# Minibinder mutants against an archaeal SET domain-containing protein

Target sequence: MTRDVVIKDAGEKGKGLFANRDFKKGEIILYVDLSNIKKRYTLKEIEESGIDSEHWEYVGYGKYVLDSSPLSYVNHSCDPNAYVEFKKLTERYLIALKPIKKGEEITKDYTLEAVDQIDNETWILKCKCGSKNCRRRVTGDFFKLPKKIQKEKLPYLPTWVRRKYRDRIEKLEKDY

Starting binder: MSTIEYEIEKLSGGEYTVTIRRDGRVVDVRRFKNLADLRRFLIKRAIRHGQLSLALKFMRLLRR

In silico complex, binder last:
């Protein structure tokens, strides 16, 4: 879709998203507007459809779309090189967290995207990524991460989440 | 409100387990032969519990 990134095989992880040029820290890697996808499904309609996909994305009001954009191919890392920011739930930016070289896989921390699990039923994955800073348990509730990790990753938490949980974020920042 | 956790693990044989805990205690363990069966379970649980992104977030984590 874009020449700045390419979807290709990432080994045991399946497909992944890879840089096709260098990106600087803070640079927007890609932008996705899911509002352009007209066919929308409730969870019940997804189940009834029998469509077996990992590319379902929530677009609000109880509705989901099939996201064919490169963003839907970004794999998890506990030590990622990118993160996602939202203008709206349907408008998403993939942003370089640090410099990314051509040929590198672009990764994000899925915990930062799993915000609907905060103070809710939680999914925990035993992570086997092997990174030096691997958390070993990847959870969907940001506030269940160790405080040191919460502080480290706080700048990359989406703005709407930071706003929604302002009191908890302020306490975290003061609790040096 | 009870704390419910779904701990998911991919086994070396390509099978998957889901350990369900309530307030830290194991209340159920399920085993699935493949990802498609696991995905159906997770989608069905999201419907039952009203959690819109549980299955989707989970699927992304399991691609590893």
């Amino acid at each position: 879709m874009t020449r700045d990134v390419v979807i290709k095989d990432a080994g045991e992880k399946g497909k992944g998203l890879f840089a096709n040029r260098d990106f600087k820290k803070g640079e927007i890697i890609l932008y996705v507007d899911l509002s352009n996808i007209k066919k929308r499904y409730t969870l019940k309609e997804i189940e009834e459809s029998g469509i077996d996909s990992e590319h379902w994305e929530y677009v609000g009001y109880g509705k989901y779309v099939l996201d064919s954009s490169p963003l839907s191919y970004v794999n998890h890392s506990c030590d990622p090189n990118a993160y996602v920011e939202f203008k709206k739930l349907t408008e998403r930016y993939l942003i370089a967290l640090k410099p990314i070289k051509k040929g590198e896989e672009i990764t994000k921390d899925y915990t930062l995207e799993a915000v609907d699990q905060i103070d809710n039923e939680t999914w925990i994955l035993k992570c086997k990524c092997g990174s030096k800073n691997c958390r070993r348990r990847v959870t969907g509730d940001f506030f269940k991460l160790p405080k040191k990790i919460q502080k480290e990753k706080l700048p990359y938490l989406p703005t709407w989440v930071r706003r929604k949980y302002r009191d908890r974020i302020e306490k975290l920042e003061k609790d040096y | 409100m009870s704390t419910i956790e779904y701990e998911i693990e991919k086994l070396s044989g390509g099978e998957y387990t889901v350990t369900i805990r309530r307030d830290g205690r194991v209340v159920d363990v399920r085993r699935f032969k493949n990802l498609a069966d696991l995905r159906r379970f997770l989608i069905k649980r999201a419907i039952r519990h009203g959690q819109l992104s549980l299955a989707l977030k989970f699927m992304r984590l399991l691609r590893r």

All structures and outcomes described here were computed, and none was measured experimentally.

## Strand 1 and helix 2

Y6->N/F58->L was predicted to boost binding. On binder strand 1, N6 kept the tyrosine's hydrogen bond to target E121 and backbone pairing with target T122 and I124, while adding a hydrogen bond to the T122 backbone. In helix 2, L58 reached target L125 as well as W123. Either mutation could have contributed, and the mutant became the current lead.

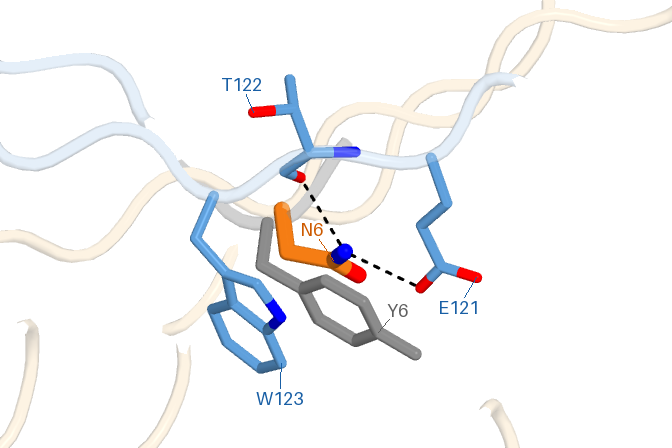
Y6->N beside target E121, T122 and W123, with the old side chain gray, the new one orange and target residues blue. Throughout, dashed lines are the polar contacts of just the one model drawn; the discussion ignores those that don't recur across predictions.

N6->K/L61->Y was inferior by the score. K6 formed a salt bridge with target E121 but gave up the asparagine's side-chain hydrogen bonds. Y61 reached target K13 and Y110 while losing V138, so the ring may have fitted this site less well than leucine.

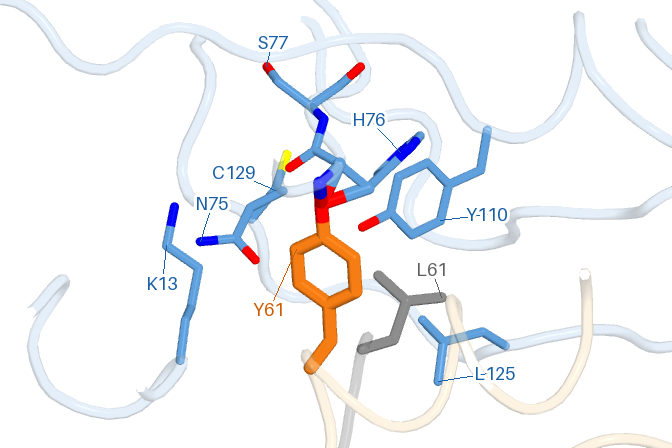
L61->Y near target K13, H76, Y110 and L125, with the old binder laid onto the new pose.

E9->D left predicted binding unchanged. The shorter acid on strand 1 still lay against target K126 and formed salt bridges with K126 and K128. Exposed charge pairs compete with water, which may explain why the lead was not displaced.

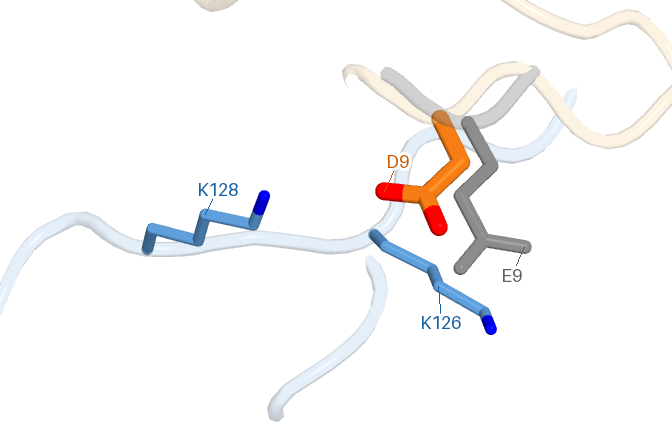
E9->D with target K126 and K128.

E5->D was predicted to diminish binding. The strand 1 aspartate stayed against target I124 and added a hydrogen bond to T122 and a salt bridge with K144, although binder Q51 lost its bond to the target E121 backbone. Neutral mutants also lost that bond, so the contacts offered no clear explanation.

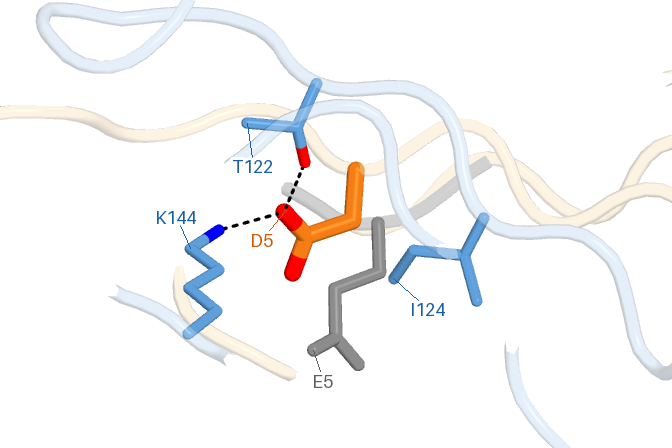
E5->D with target T122, I124 and K144.

L56->V/R60->Y, both in helix 2, was predicted to be neutral and was not retained. The pose shifted, with V56 meeting target Y58 and Y64 in place of W56. Whereas R60 had only grazed the target, Y60 hydrogen-bonded to target E57 and rested against E113. Binder L61 lost target L125 and V138, possibly offsetting these gains.

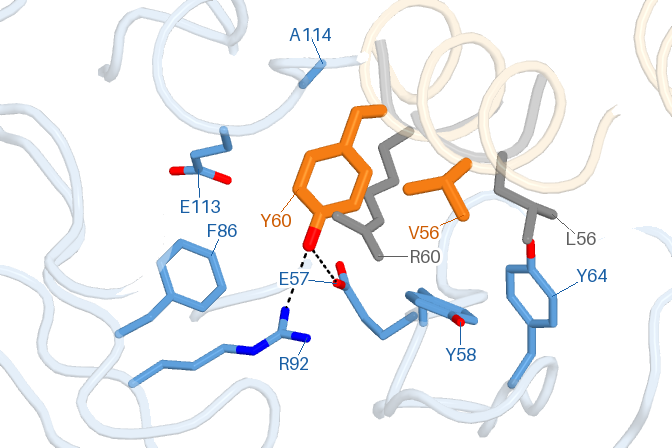
L56->V/R60->Y near target E57, Y58, Y64 and E113, with the old binder laid onto the new pose.

## The loop and its flanking helices

S53->V/L54->K made no appreciable difference to predicted binding, and the lead stood. In the loop before helix 2, V53 traded hydrogen bonds to target D116 for packing against Y58 and Y64. K54 left target W123 and G140 to form a salt bridge with D116. These opposite exchanges of polar and nonpolar contacts may have cancelled.

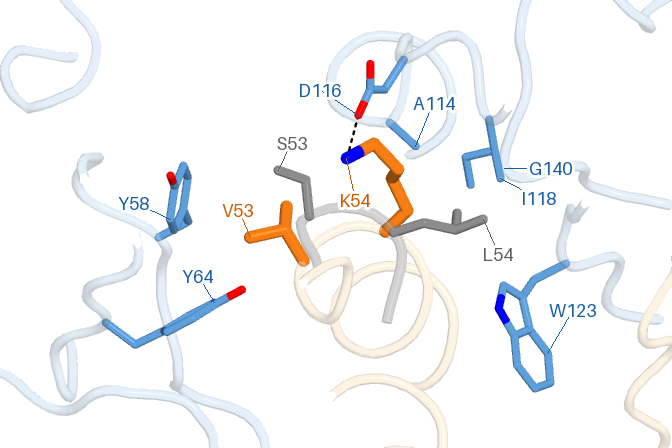
S53->V/L54->K with target Y58, Y64, D116 and W123.

R63->D was predicted to bind more weakly. The arginine at the end of helix 2 had formed a salt bridge with target E54. Aspartate put a negative charge beside that same acid, probably replacing attraction with repulsion.

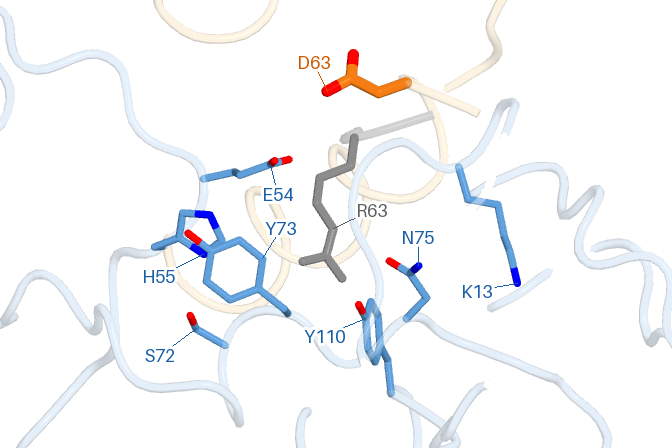
R63->D with target E54 and neighbouring residues.

R39->P/F41->W/Q51->L/L56->K was inferior by the score, and its placement on the target was too uncertain to interpret. In the lead, binder R39 had paired with target D52, Q51 had bonded to the target E121 backbone and L56 had rested on target W56; F41 had made no consistent contact. Proline might have disrupted helix 1, but no single mutation could be blamed.

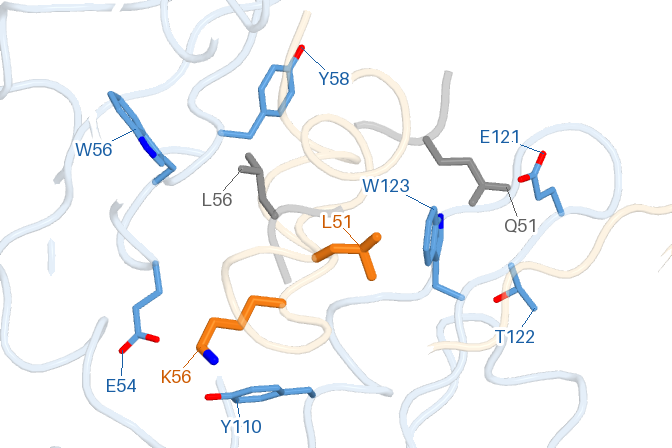
Q51->L/L56->K near target W56, E121 and W123, with the mutant laid onto the earlier design's pose.

Predicted binding was unchanged by I4->L/M59->Q, which was set aside. On strand 1, L4 kept its backbone bond to target T122 but lost that to N120. In helix 2, Q59 hydrogen-bonded to target E54 where methionine had made no lasting contact, while binder L61 lost target V138.

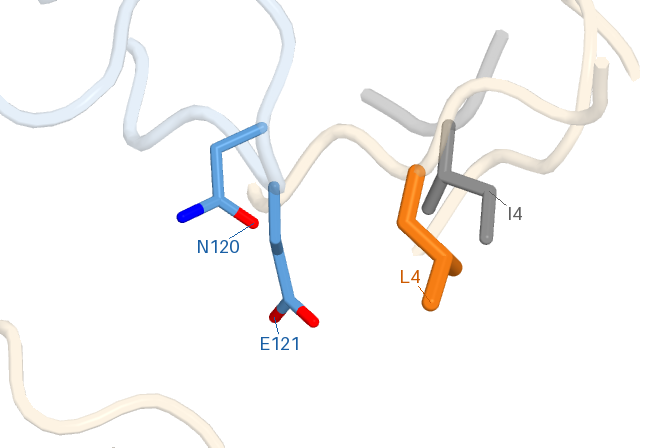
I4->L with target N120 and E121.

## Strand 1, the loop and the C terminus

N6->S/K44->R/S53->P/L54->P was predicted to bind more tightly and became the current lead. S6 preserved the strand pairing and the hydrogen bond to target E121, and R44 in helix 1 preserved the salt bridge with target E47. In a shifted pose, P53 exchanged hydrogen bonds to target D116 for packing on L43 and a backbone bond to Q117, while P54 stayed against target W123. The prolines may have stiffened the loop in a useful shape, although their effect was not isolated.

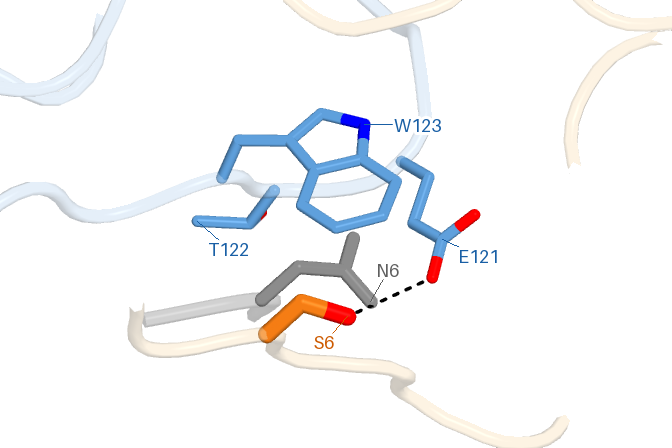
N6->S with target E121, T122 and W123.

I4->Q/R63->Q was predicted to be neutral and was not carried forward. Q4 only brushed target E121, against which isoleucine had packed. Q63 gave up the arginine's contacts with target K13 and N75 and replaced its salt bridge to E54 with a hydrogen bond. Together with the aspartate result, this suggested that avoiding negative charge here mattered more than keeping positive charge.

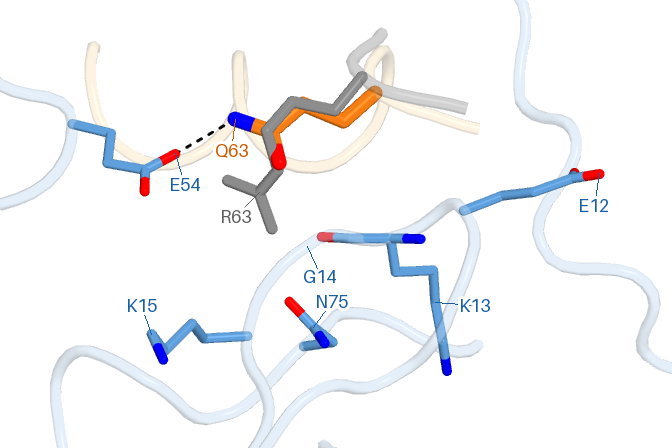
R63->Q with target K13, E54 and N75.

Predicted binding was sharply reduced by S6->F/P54->L/K57->R/R64->S. F6 lost the hydrogen bond to target E121 and backbone pairing with T122, and L54 met target A114 instead of W123. R57 kept the salt bridges with target E57 and E113, but terminal S64 largely withdrew from target K13, K128 and C129. The pose shifted and binder I8 lost its backbone bond to target K126, so frayed strand pairing was one plausible cause.

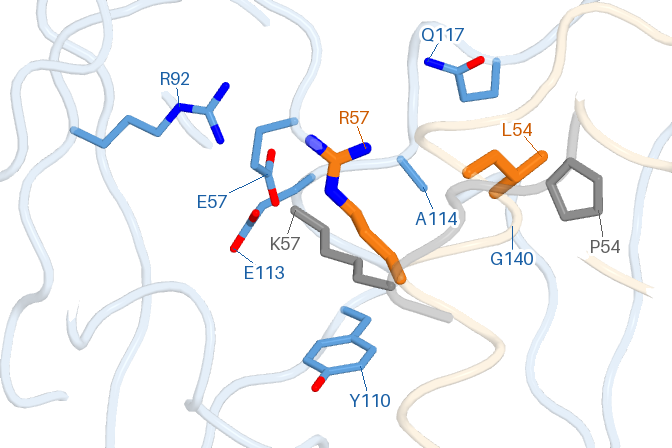
P54->L/K57->R with target E57, Y110, E113 and A114.

S6->E/E7->P/L35->S/R39->G was predicted to be deleterious. E6 no longer paired with the target strand, P7 lost salt bridges to target K126 and R137, and G39 lost that to target D52. Position 35 had made little contact to begin with. Proline lacks a backbone NH and suits strands poorly, so P7 may have disturbed its neighbour's pairing.

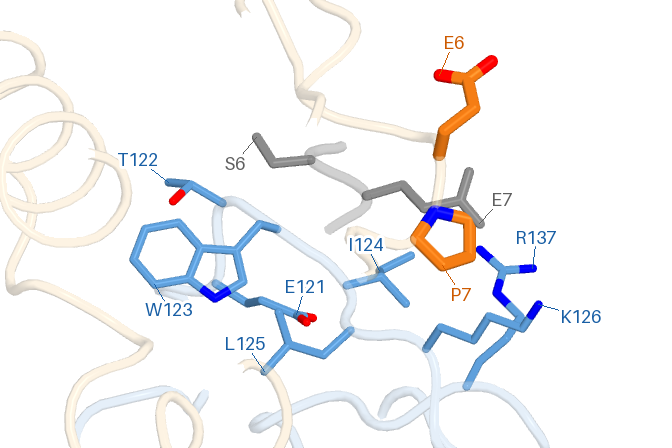
S6->E/E7->P with target E121, T122, I124, K126 and R137.

I4->Y/P53->A/P54->A/R64->S was inferior by the score. Y4 gained backbone bonds to target N120 and T122, but A53 lost its hold on target L43 and Q117, and A54 met A114 rather than W123. S64 gave up target K13, K128 and C129. A looser loop, a less anchored terminus or both could have been responsible.

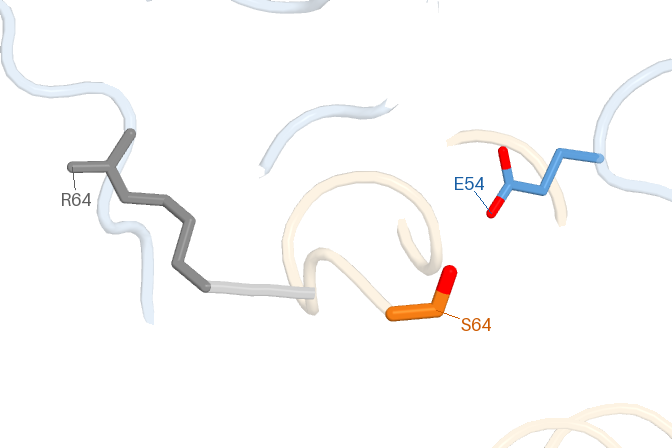
R64->S with target E54, with the old binder laid onto the new pose.

## Around target W123

L35->I/L58->P left predicted binding about the same, so the lead was kept. I35 made no consistent contact, where leucine had just grazed target E54. In helix 2, P58 exchanged target Y110 and L125 for W123, while binder S6 and I8 lost contact with that tryptophan. Proline is often tolerated near the start of a helix, which may have applied here.

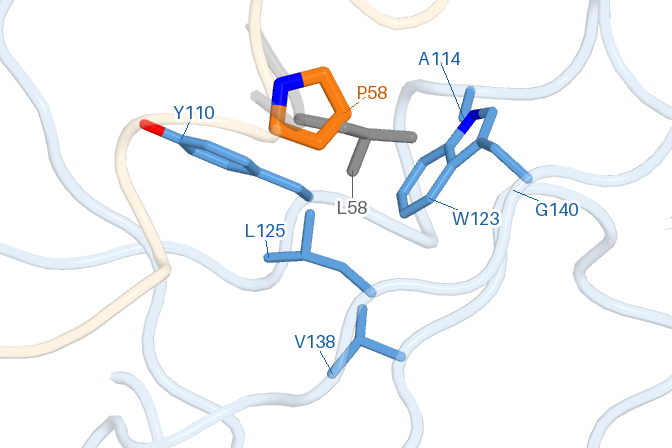
L58->P with target Y110, W123 and L125.

A55->P was predicted to boost binding greatly and became the current lead. The loop alanine had rested against target Q117, whereas the proline packed against target W123 and L125. Binder V18 also reached W123, and binder K10 gained a backbone bond to target K128, although binder P54 left W123 and L56 left target W56. The proline ring probably both covered the hydrophobic patch and restrained the loop.

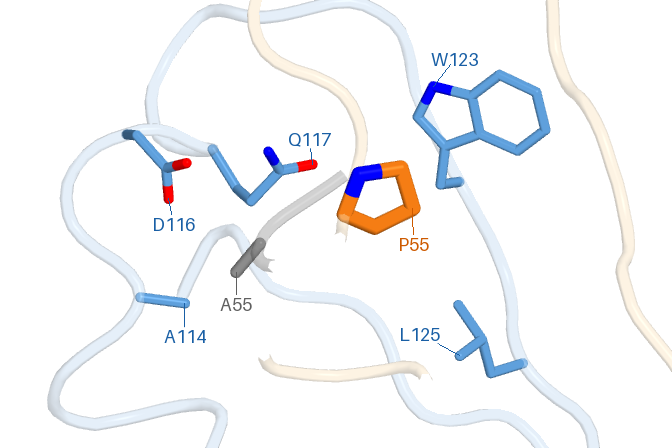
A55->P with target Q117, W123 and L125.

S6->N was predicted to diminish binding and was not kept. Asparagine maintained the strand pairing and added hydrogen bonds to target E121 and the T122 backbone. However, binder E5 lost target T122, and binder K10 and R39 lost their bonds to target K128 and S53, respectively. In this background the smaller serine may have let the whole binder seat better.

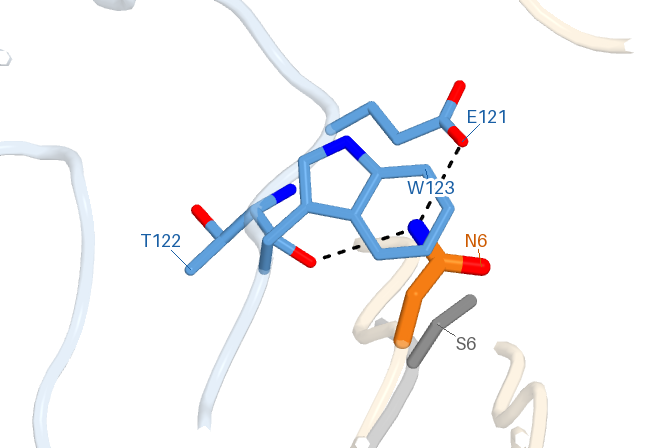
S6->N with target E121, T122 and W123.

## The final design and the target's preferences

The best design overall carried Y6->S/K44->R/S53->P/L54->P/A55->P/F58->L. It was far superior to the start by the score, and its interface was predicted with confidence.

Final binder: MSTIESEIEKLSGGEYTVTIRRDGRVVDVRRFKNLADLRRFLIRRAIRHGQLPPPLKLMRLLRR

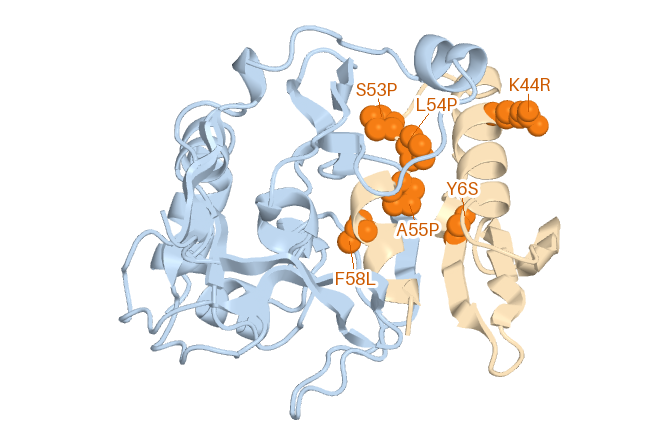
The whole final complex, with the target pale blue, the binder pale orange and side chains that differ from the start as orange spheres.

The predictions favored a binder strand that paired through positions 6 and 8 with target T122, I124 and K126. Serine was preferred to asparagine at binder position 6, and glutamate to aspartate at position 5. They also favored nonpolar cover for target W123 and L125, supplied by binder I8, V18, L42, P55, L58, L61 and L62. Proline at 55 gave the clearest single gain, in a loop that already had prolines at 53 and 54.

Around this core, the favored design set binder R39, R44 and K57 against target D52, E47 and E57/E113, respectively, and kept R64 at the terminus. Binder position 63, facing target E54, accepted arginine or glutamine, but the predictions argued against aspartate. Proline at 7, tyrosine at 61, serine at 64 and loss of R39 also appeared only in inferior mutants, though always alongside other mutations. Extra peripheral salt bridges or hydrogen bonds were not in themselves enough to improve predicted binding.